## Target and starting antibody

The target is a transcriptional regulator from Bacteroidota, and the sequence modelled may be only one domain of it. The binder is an antibody Fv, made of a VH and a VL domain. Residues are numbered sequentially along each chain shown.

Target sequence: MEKDTTIAEEVLCKSRILAIKDTSDILCGKWKIFILGTLLVTGKMRFMELLHTIDGIGKKMLSKELHDLELNGLIHRTEIKTKPITVEYQLSKQGKTLSKLIEEMITWGSQYRKDLLNLHEKKMNTEI

Starting VH and VL sequences: VH: EVQLVESGGGLVQPGGSLRLSCAASGFTVNDYEIHWVRQAPGKGLEWVASIDPKIDEEYYADSVKGRFTISADTSKNTAYLQMNSLRAEDTAVYYCARDESGRGLPYWGQGTLVTVSS VL: DIQMTQSPSSLSASVGDRVTITCRASQSILTNVAWYQQKPGKAPKLLIYSDSTLQSGVPSRFSGSRSGTDFTLTISSLQPEDFATYYCQQHYLDYITFGQGTKVEIK

Predicted structure:
Amino acid sequence: MEKDTTIAEEVLCKSRILAIKDTSDILCGKWKIFILGTLLVTGKMRFMELLHTIDGIGKKMLSKELHDLELNGLIHRTEIKTKPITVEYQLSKQGKTLSKLIEEMITWGSQYRKDLLNLHEKKMNTEI
Amino acid sequence: EVQLVESGGGLVQPGGSLRLSCAASGFTVNDYEIHWVRQAPGKGLEWVASIDPKIDEEYYADSVKGRFTISADTSKNTAYLQMNSLRAEDTAVYYCARDESGRGLPYWGQGTLVTVSS
Amino acid sequence: DIQMTQSPSSLSASVGDRVTITCRASQSILTNVAWYQQKPGKAPKLLIYSDSTLQSGVPSRFSGSRSGTDFTLTISSLQPEDFATYYCQQHYLDYITFGQGTKVEIK
Repeated sequence: MEKDTTIAEEVLCKSRILAIKDTSDILCGKWKIFILGTLLVTGKMRFMELLHTIDGIGKKMLSKELHDLELNGLIHRTEIKTKPITVEYQLSKQGKTLSKLIEEMITWGSQYRKDLLNLHEKKMNTEI
Repeated sequence: EVQLVESGGGLVQPGGSLRLSCAASGFTVNDYEIHWVRQAPGKGLEWVASIDPKIDEEYYADSVKGRFTISADTSKNTAYLQMNSLRAEDTAVYYCARDESGRGLPYWGQGTLVTVSS
Repeated sequence: DIQMTQSPSSLSASVGDRVTITCRASQSILTNVAWYQQKPGKAPKLLIYSDSTLQSGVPSRFSGSRSGTDFTLTISSLQPEDFATYYCQQHYLDYITFGQGTKVEIK
């Protein structure tokens, strides 16, 4: 009786931590969240637009990251019948559900950067 | 070269239905998001609905959700707005417009008037 | 819902004046703002997209800027053809919201 209750509690705890791992496995890496955030802010983008907007990413890496994001159902790759044919990338419906997560990352990162700059400025003033 | 022409407006009683058409030329409607935007007499612009035909997704303003249906027919290069259960507050000029990859609406039709009155 | 509050609702100005129109979002938004001009009996005309980028064929006296939740359209030297109603527009996820409009009239 006690053992059954403890096992259920352990399964629930492991289930929540596994959800964090699943999120990390889908989104981890240097570029995936940056690509998703760029598409969230700007809308539909072509490969060369993404390449030029995301500072420091190479063509091979961008192609790989876009492929991974498409396989995980977070973006759509579509062809537009222009002359010549245009390929565009955009968030899928599932990818758009990440909007609040990305917003929280921006909020936290912006505040962290401010806090870091304040510590640096305080250190410079103290050393005088 | 890019043109949009709305049609199908007219006078209708409350509770009635109309279908608006947005005939496109100079581009393939399947390749772009199309929006419907309305303007009541003497009032501002109100977004109504949009469709992304390439990924088969439609979006609606809360004021029309459940009553209006946006669609596209690639073979006719035309978008449609089916308006059901019309109300007096739906009275407006209805514009269709082409989205430029989420950056804005550079191409508009001249509009079609819908009047909902007893 | 995200609301875009435009101010002023109307203004009077003379040819040559600097005109500023402000649009405020009800909450911080990541997405960009566009600006439109509309003359009576005509469809809106896109002026500015992505906060500050001029649409092709739009005179350089028009400019746009962003500061926090405030978005500003500026006409540096008003011309006779600029008397019209102006709208801001934002695109959040899949939804579009317009401001209420600002009517610019001859003083």

The structures and the outcomes below are all computed: each verdict reflects how a structure prediction model sees the interface, and nothing here was measured at the bench.

The site on the target combines three kinds of surface. One is an apolar patch formed by L40, V41 and I106, with G37 beside it and E103 at its edge. The second is a basic area containing K44, R46, K93 and K96, with the acidic residues E49 and E88 nearby. The third is a strand region with H76, T78, E79, I80 and Q90.

In the starting model, VL covers the apolar patch: L30 lies against L40, V41, E103 and I106, and Y92 hydrogen-bonds to E103. VL D94 forms a salt bridge with K96. VH brings several acids to the basic area, with E33 and D52 paired to K44 and E57 paired to K96. VH S101 sits against K44 and hydrogen-bonds to E88, while VH R103 hydrogen-bonds to the backbone of K44. VH D31, K54 and I55 reach the strands.

Each candidate below is compared with the template, meaning the best design so far.

## Candidate 1

In silico, the affinity of the variant carrying VH R103G, VH G104K and VL H91Q declines sharply relative to the template, which stays as it was. In the template, the R103 side chain hydrogen-bonds to the backbone of target K44, while G104 and H91 make no steady contact. The variant yields no interface that can be trusted, so there are no new contacts to compare. The result belongs to the three substitutions together, and the contacts do not say which one matters.

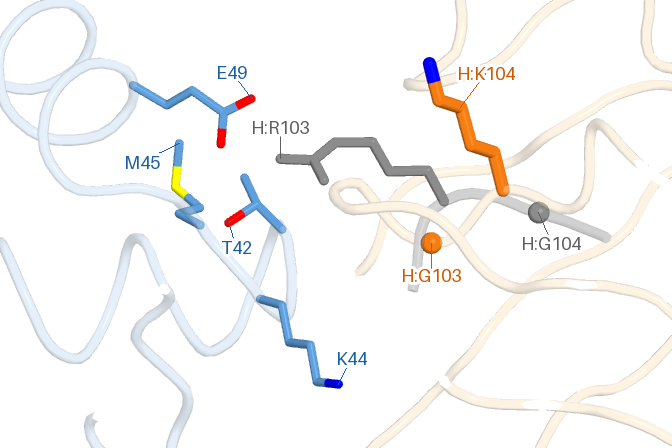
Old side chains in gray and new ones in orange for VH R103G and G104K, with target T42, K44, M45 and E49 in blue. Only one of the repeated predictions is pictured each time, with dashes for its possible hydrogen bonds; the description keeps to bonds found in a majority of the models.

## Candidate 2

Against the template, VH E33T with VL N32M and H91Q is predicted to leave the antibody a better binder, and all three substitutions carry forward. E33 forms a salt bridge with target K44; T33 replaces it with a hydrogen bond to the same lysine. VL M32 lies near V41 and T42, VL Q91 still has no steady contact, and the neighboring VL T31 now rests on V41. A plausible inference is that a small polar side chain satisfies K44 without a full charge, but the gain cannot be assigned to any one substitution.

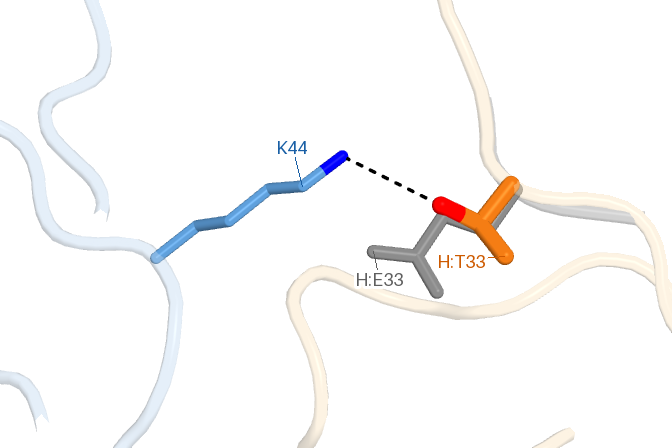
VH E33T beside target K44.

## Candidate 3

The affinity annotation for VH D31Y with VL L30M and L93Q is a predicted decline from the template, which is kept. Y31 stays against target I80 and also touches K81, but the hydrogen bond from D31 to the K81 backbone is gone. M30 covers L40, V41, I102, E103 and I106, more than L30 did. Q93 exchanges apolar contact with K96 and S99 for a hydrogen bond to S99. Elsewhere, VH K54 and S101 lose their hydrogen bonds to the E79 backbone and to E88. One possible reason is that polar Q93 is a weaker apolar partner than leucine, though the three changes are not separated.

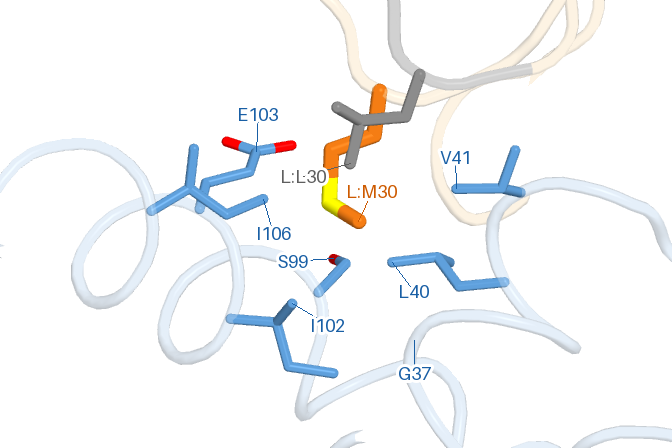
VL L30M with target G37, L40, V41, S99, I102, E103 and I106.

## Candidate 4

In silico, the affinity of the VH D52I, K54S, G102R and VL I29Y variant falls far below that of the template, which is unchanged. D52 loses its salt bridge with target K44 and its hydrogen bond to Q90. K54 loses its contact with T78 and its hydrogen bond to the E79 backbone. R102 gains a hydrogen bond to the L40 backbone and contacts T42 and G43, but lies close to K96. VL Y29 reaches I106. The whole pose also shifts. The likeliest reason is charge: the variant removes an acid from a lysine-rich area and adds an arginine to it. The shares of the four substitutions remain unknown.

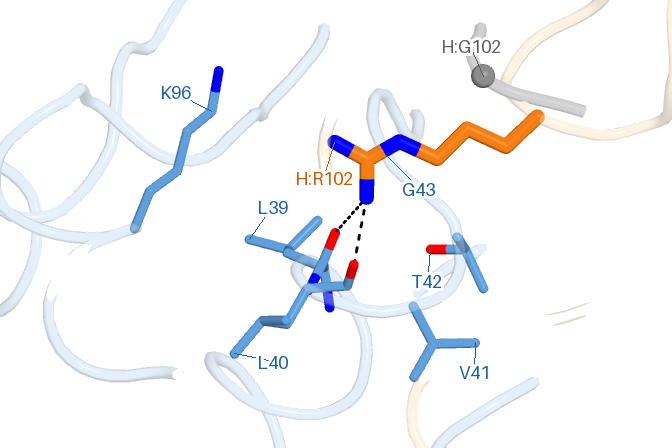
VH G102R with target L39, L40, V41, T42, G43 and K96.

## Candidate 5

Against the template, VH K54S, S101T and R103N with VL T31S are predicted to leave the antibody a much poorer binder, so none is kept. All four positions are in use beforehand. K54 contacts T78 and the E79 backbone, S101 engages K44 and E88, R103 bonds to the K44 backbone and pairs with E49, and T31 sits on V41. The model offers no dependable placement for the variant. The contacts therefore cannot show which replacement does the damage.

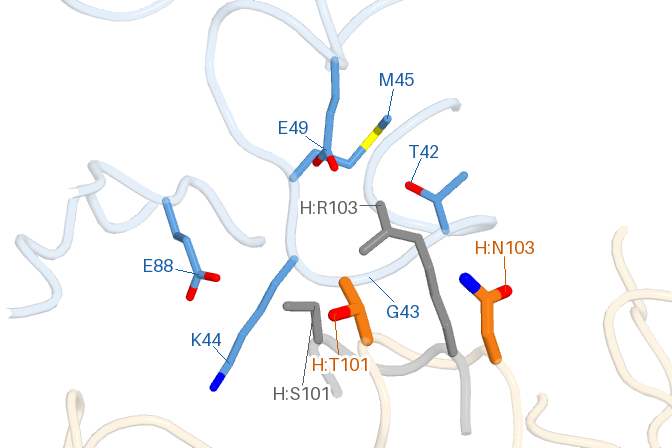
VH S101T and R103N with target T42, G43, K44, M45, E49 and E88.

## Candidate 6

The affinity annotation for VH R103G, tested here alone, is a predicted improvement over the template, and G103 carries forward. The arginine gives up a hydrogen bond to the K44 backbone and a salt bridge with E49, and the glycine makes only slight contact with T42. Meanwhile VH S101 changes partners: it leaves K44 and E88, settles against M45, and hydrogen-bonds to R46 and E49. An inference from size is that removing the long side chain gives S101 room to do this. The same substitution was part of candidate 1, so that result cannot be pinned on R103G by itself.

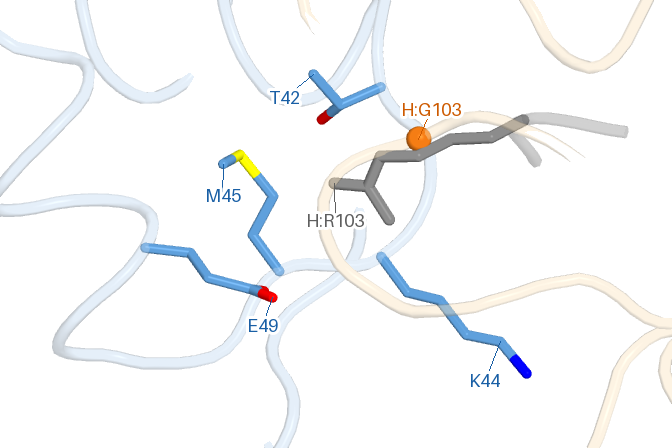
VH R103G with target T42, K44, M45 and E49.

## Candidate 7

In silico, the affinity of the VL Y92K variant drops greatly relative to the template, which remains in place. Y92 lies over target L40 and V41, touches E103 and hydrogen-bonds to it. With K92, the model no longer settles on a reliable interface. Lysine has the charge to suit E103, but it lacks an aromatic ring to cover the two apolar residues, which may be why it fails as a replacement.

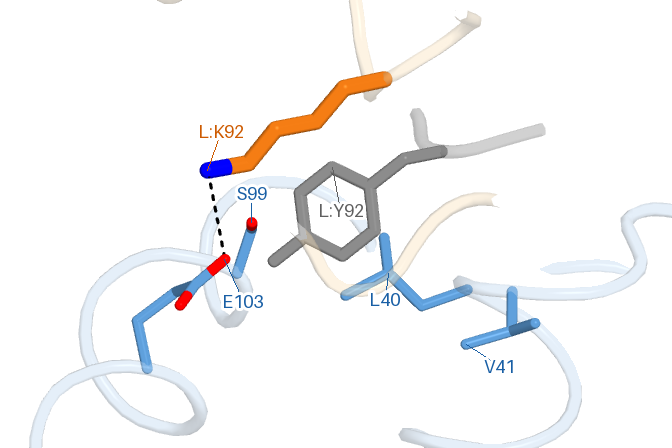
VL Y92K with target L40, V41, S99 and E103.

## Candidate 8

Against the template, VH Y59F, D99N and S101F with VL L93F are predicted to make the antibody a far poorer binder, and all four are dropped. Y59 hydrogen-bonds to target K96, and D99 lies near K44. S101 contacts M45, R46 and E88 and bonds to R46 and E49. VL L93 covers L40, K96 and S99 and pairs with the L40 backbone. The variant's interface cannot be modelled with confidence. Bulky, apolar phenylalanine is an unlikely substitute for a small serine among charged residues, but this is only an inference, since four positions change together.

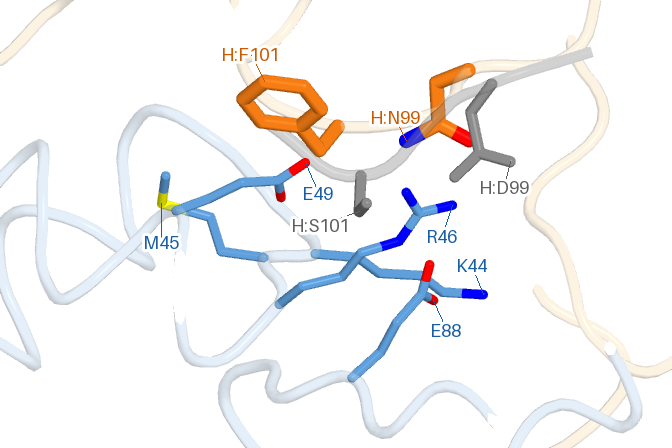
VH S101F and D99N with target K44, M45, R46, E49 and E88.

## Candidate 9

The affinity annotation for VH G103V is a predicted decline from the template, so G103 stays. Valine gains contact with target T42. In exchange, VH S101 loses its contacts with M45 and E88 and its hydrogen bond to R46. Because this is a single substitution, the loss is its own. Side-chain bulk at 103 probably disturbs the neighboring serine.

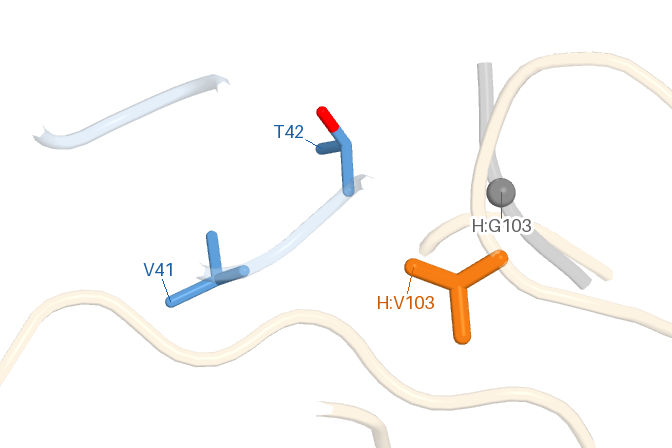
VH G103V with target V41 and T42.

## Candidate 10

In silico, the affinity of the VL S50H, Q91M and Y92K variant is far lower than that of the template, which is retained. S50 has no steady contact, and Q91 only grazes L40, V41, T42 and G43. Y92 holds L40, V41 and E103. Again the model gives no trustworthy interface. Y92K alone gave an equally poor class of result in candidate 7, so it may be enough to account for this one; the effects of S50H and Q91M stay hidden.

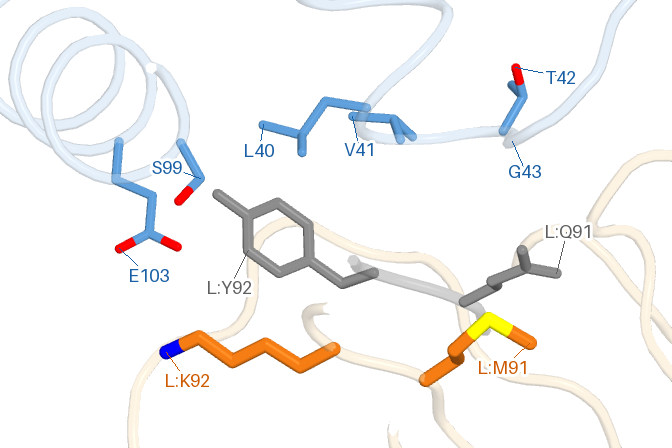
VL Y92K and Q91M with target L40, V41, T42, G43, S99 and E103.

## Candidate 11

Against the template, VH Y59I is predicted to leave the antibody essentially unchanged as a binder, and Y59 is kept. The tyrosine hydrogen-bonds to target K96, whereas the isoleucine makes no steady contact. The hydrogen bond therefore appears to add little to the predicted affinity, perhaps because K96 also has acidic partners in VH E57 and VL D94.

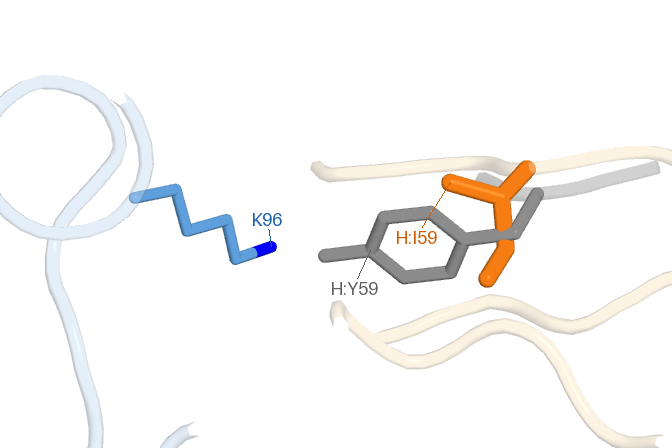
VH Y59I beside target K96.

## Candidate 12

The affinity annotation for VH Y32S, G102S and G103Y with VL S50T is a large predicted decline from the template, which does not change. Y32 loses its contact with target I80. G102 loses its backbone hydrogen bonds to K44 and E49. Y103 gains contact with V41 and T42 and a hydrogen bond to the V41 backbone, but the pose shifts and S101 gives up M45, R46 and E49. VL position 50 has no steady contact either way. As with valine, bulk at 103 may be the problem, though the other substitutions could contribute.

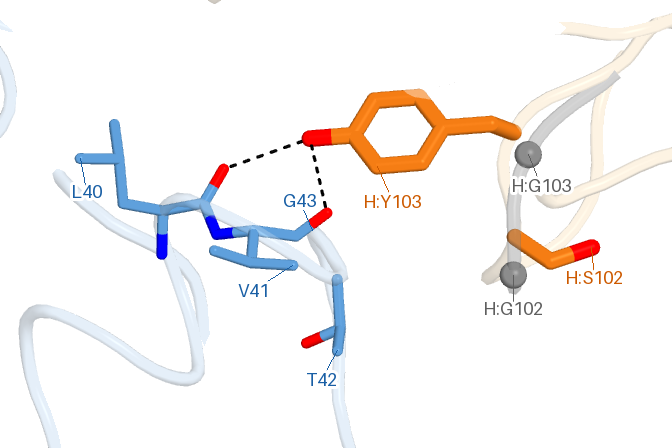
VH G103Y and G102S with target L40, V41, T42 and G43, the old binder laid onto the new pose.

## Candidate 13

In silico, the affinity of the VL S28A, L30F and Y92T variant declines steeply relative to the template, which is kept. S28 lies near target I106, L30 covers G37, V41 and I106, and Y92 holds L40, V41 and E103. No credible interface is predicted for the variant. Threonine is much smaller than tyrosine and has no ring, so lost coverage at 92 is a reasonable suspect, but S28A and L30F are not tested apart from it.

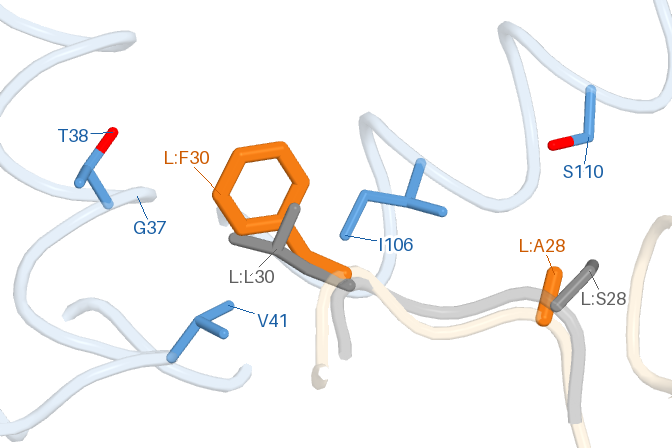
VL L30F and S28A with target G37, T38, V41, I106 and S110.

## Candidate 14

Against the template, VL Y92W is predicted to leave the antibody a much poorer binder, so Y92 remains. Tryptophan keeps the contacts with target L40, V41 and E103, keeps the hydrogen bond to E103, and adds I106. The only listed loss is distant: VH K54 no longer hydrogen-bonds to the E79 backbone. The contacts do not explain so large a drop. Tryptophan's greater size may be poorly tolerated here.

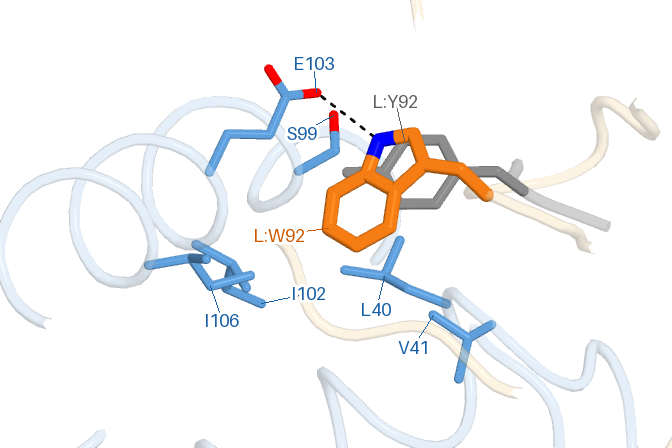
VL Y92W with target L40, V41, S99, I102, E103 and I106.

## Candidate 15

The affinity annotation for VH N30S, D52N, P53L and G104K is a predicted improvement over the template, and all four substitutions carry forward. N52 loses the salt bridge with target K44 but keeps the hydrogen bond to Q90. Positions 30, 53 and 104 have no steady contact before or after. Elsewhere, S101 regains contact with K44, G103 forms a backbone-to-backbone hydrogen bond with T42, and VL I29 touches E103. Neutral N52 evidently retains a useful polar contact, but the contacts do not reveal which substitution brings the gain.

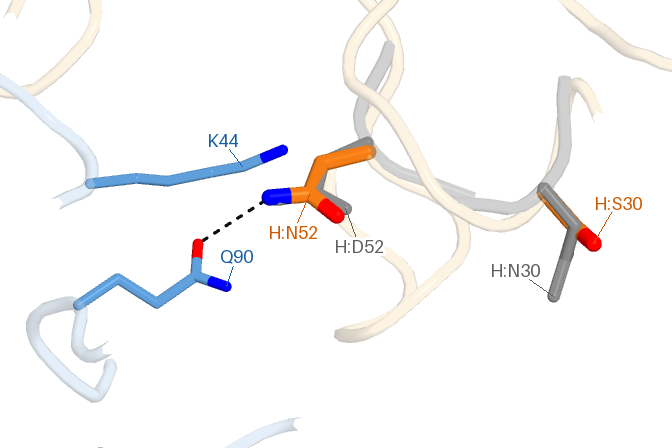
VH D52N and N30S with target K44 and Q90.

## Candidate 16

In silico, the affinity of the VH N52Y, G103R, K104L and VL M32G variant is much reduced relative to the template, which stands. Y52 rests against target Q90 but no longer hydrogen-bonds to it. R103 bonds to the backbones of L40 and V41, replacing the backbone pairing of G103 with T42. VL G32 loses contact with V41, and position 104 remains without steady contact. The pose shifts, and VH T33 and Y59 lose their hydrogen bonds to K44 and K96. Bulk at 103 is again a likely contributor, but not an isolated one.

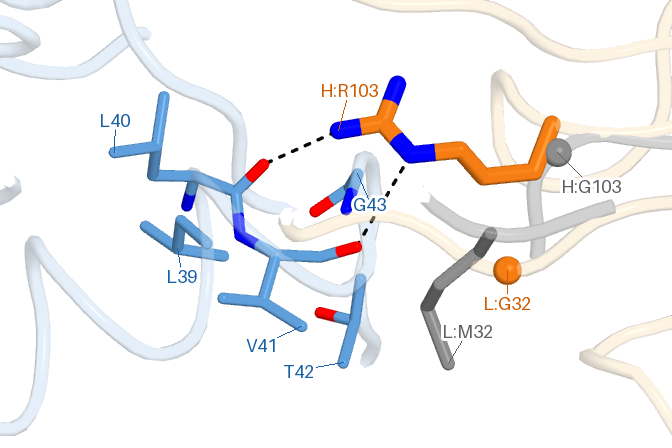
VH G103R and VL M32G with target L39, L40, V41, T42 and G43, the old binder laid onto the new pose.

## Candidate 17

Against the template, VL Y92R is predicted to leave the antibody a far poorer binder, and Y92 is retained. Y92 contacts target L40 and V41 and hydrogen-bonds to E103; the arginine variant has no reliably modelled interface. As with lysine, a positive charge that could suit E103 does not appear to make up for the missing aromatic ring.

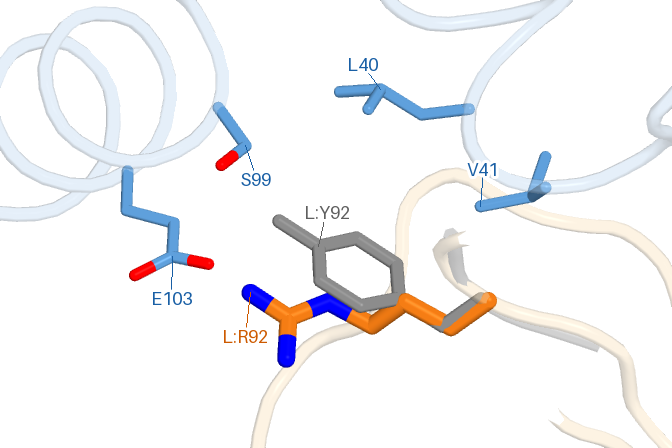
VL Y92R with target L40, V41, S99 and E103, the variant laid onto the earlier design's pose.

## Final design

The best design is the template set by candidate 15. It carries VH N30S, E33T, D52N, P53L, R103G and G104K with VL N32M and H91Q, and its predicted affinity is far better than that of the starting antibody.

Final VH and VL sequences: VH: EVQLVESGGGLVQPGGSLRLSCAASGFTVSDYTIHWVRQAPGKGLEWVASINLKIDEEYYADSVKGRFTISADTSKNTAYLQMNSLRAEDTAVYYCARDESGGKLPYWGQGTLVTVSS VL: DIQMTQSPSSLSASVGDRVTITCRASQSILTMVAWYQQKPGKAPKLLIYSDSTLQSGVPSRFSGSRSGTDFTLTISSLQPEDFATYYCQQQYLDYITFGQGTKVEIK

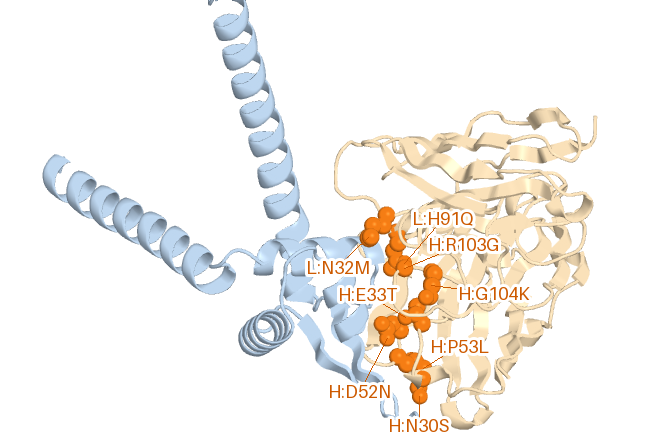
The whole final complex, with the target in pale blue, the binder in pale orange, and side chains that differ from the start as orange spheres.

## What this target wants from a binder

The predictions favor an aromatic, hydrogen-bonding tyrosine at VL 92, set over L40 and V41 and bonded to E103. Lysine, arginine and tryptophan each fail there alone, so neither charge nor a larger ring is a substitute. Beside it, VL L30 and M32 supply apolar contact. The alternatives at these positions appear only in losing combinations, so the case for keeping them is weaker.

At VH 103 the predictions favor glycine. Replacing arginine with it helps, adding valine hurts, and tyrosine and arginine both occur in poor combinations. A small serine at VH 101, bonded to R46 and E49, goes with the better designs, although its replacements were never tested alone.

The basic area suits acidic or small polar side chains. In the final model, VH E57 and VL D94 pair with K96, VH D99 with K44, and VH E100 with R46. Not every acid is needed: T33 and N52 replace acids in improved designs, though each arrived with other changes. VH Y59 seems open to change, since isoleucine performs about as well.

What to avoid most clearly is any replacement of VL Y92 tried here, and side-chain bulk at VH 103. More tentatively, the predictions also caution against adding positive charge near K96 and against large apolar groups at VH 101.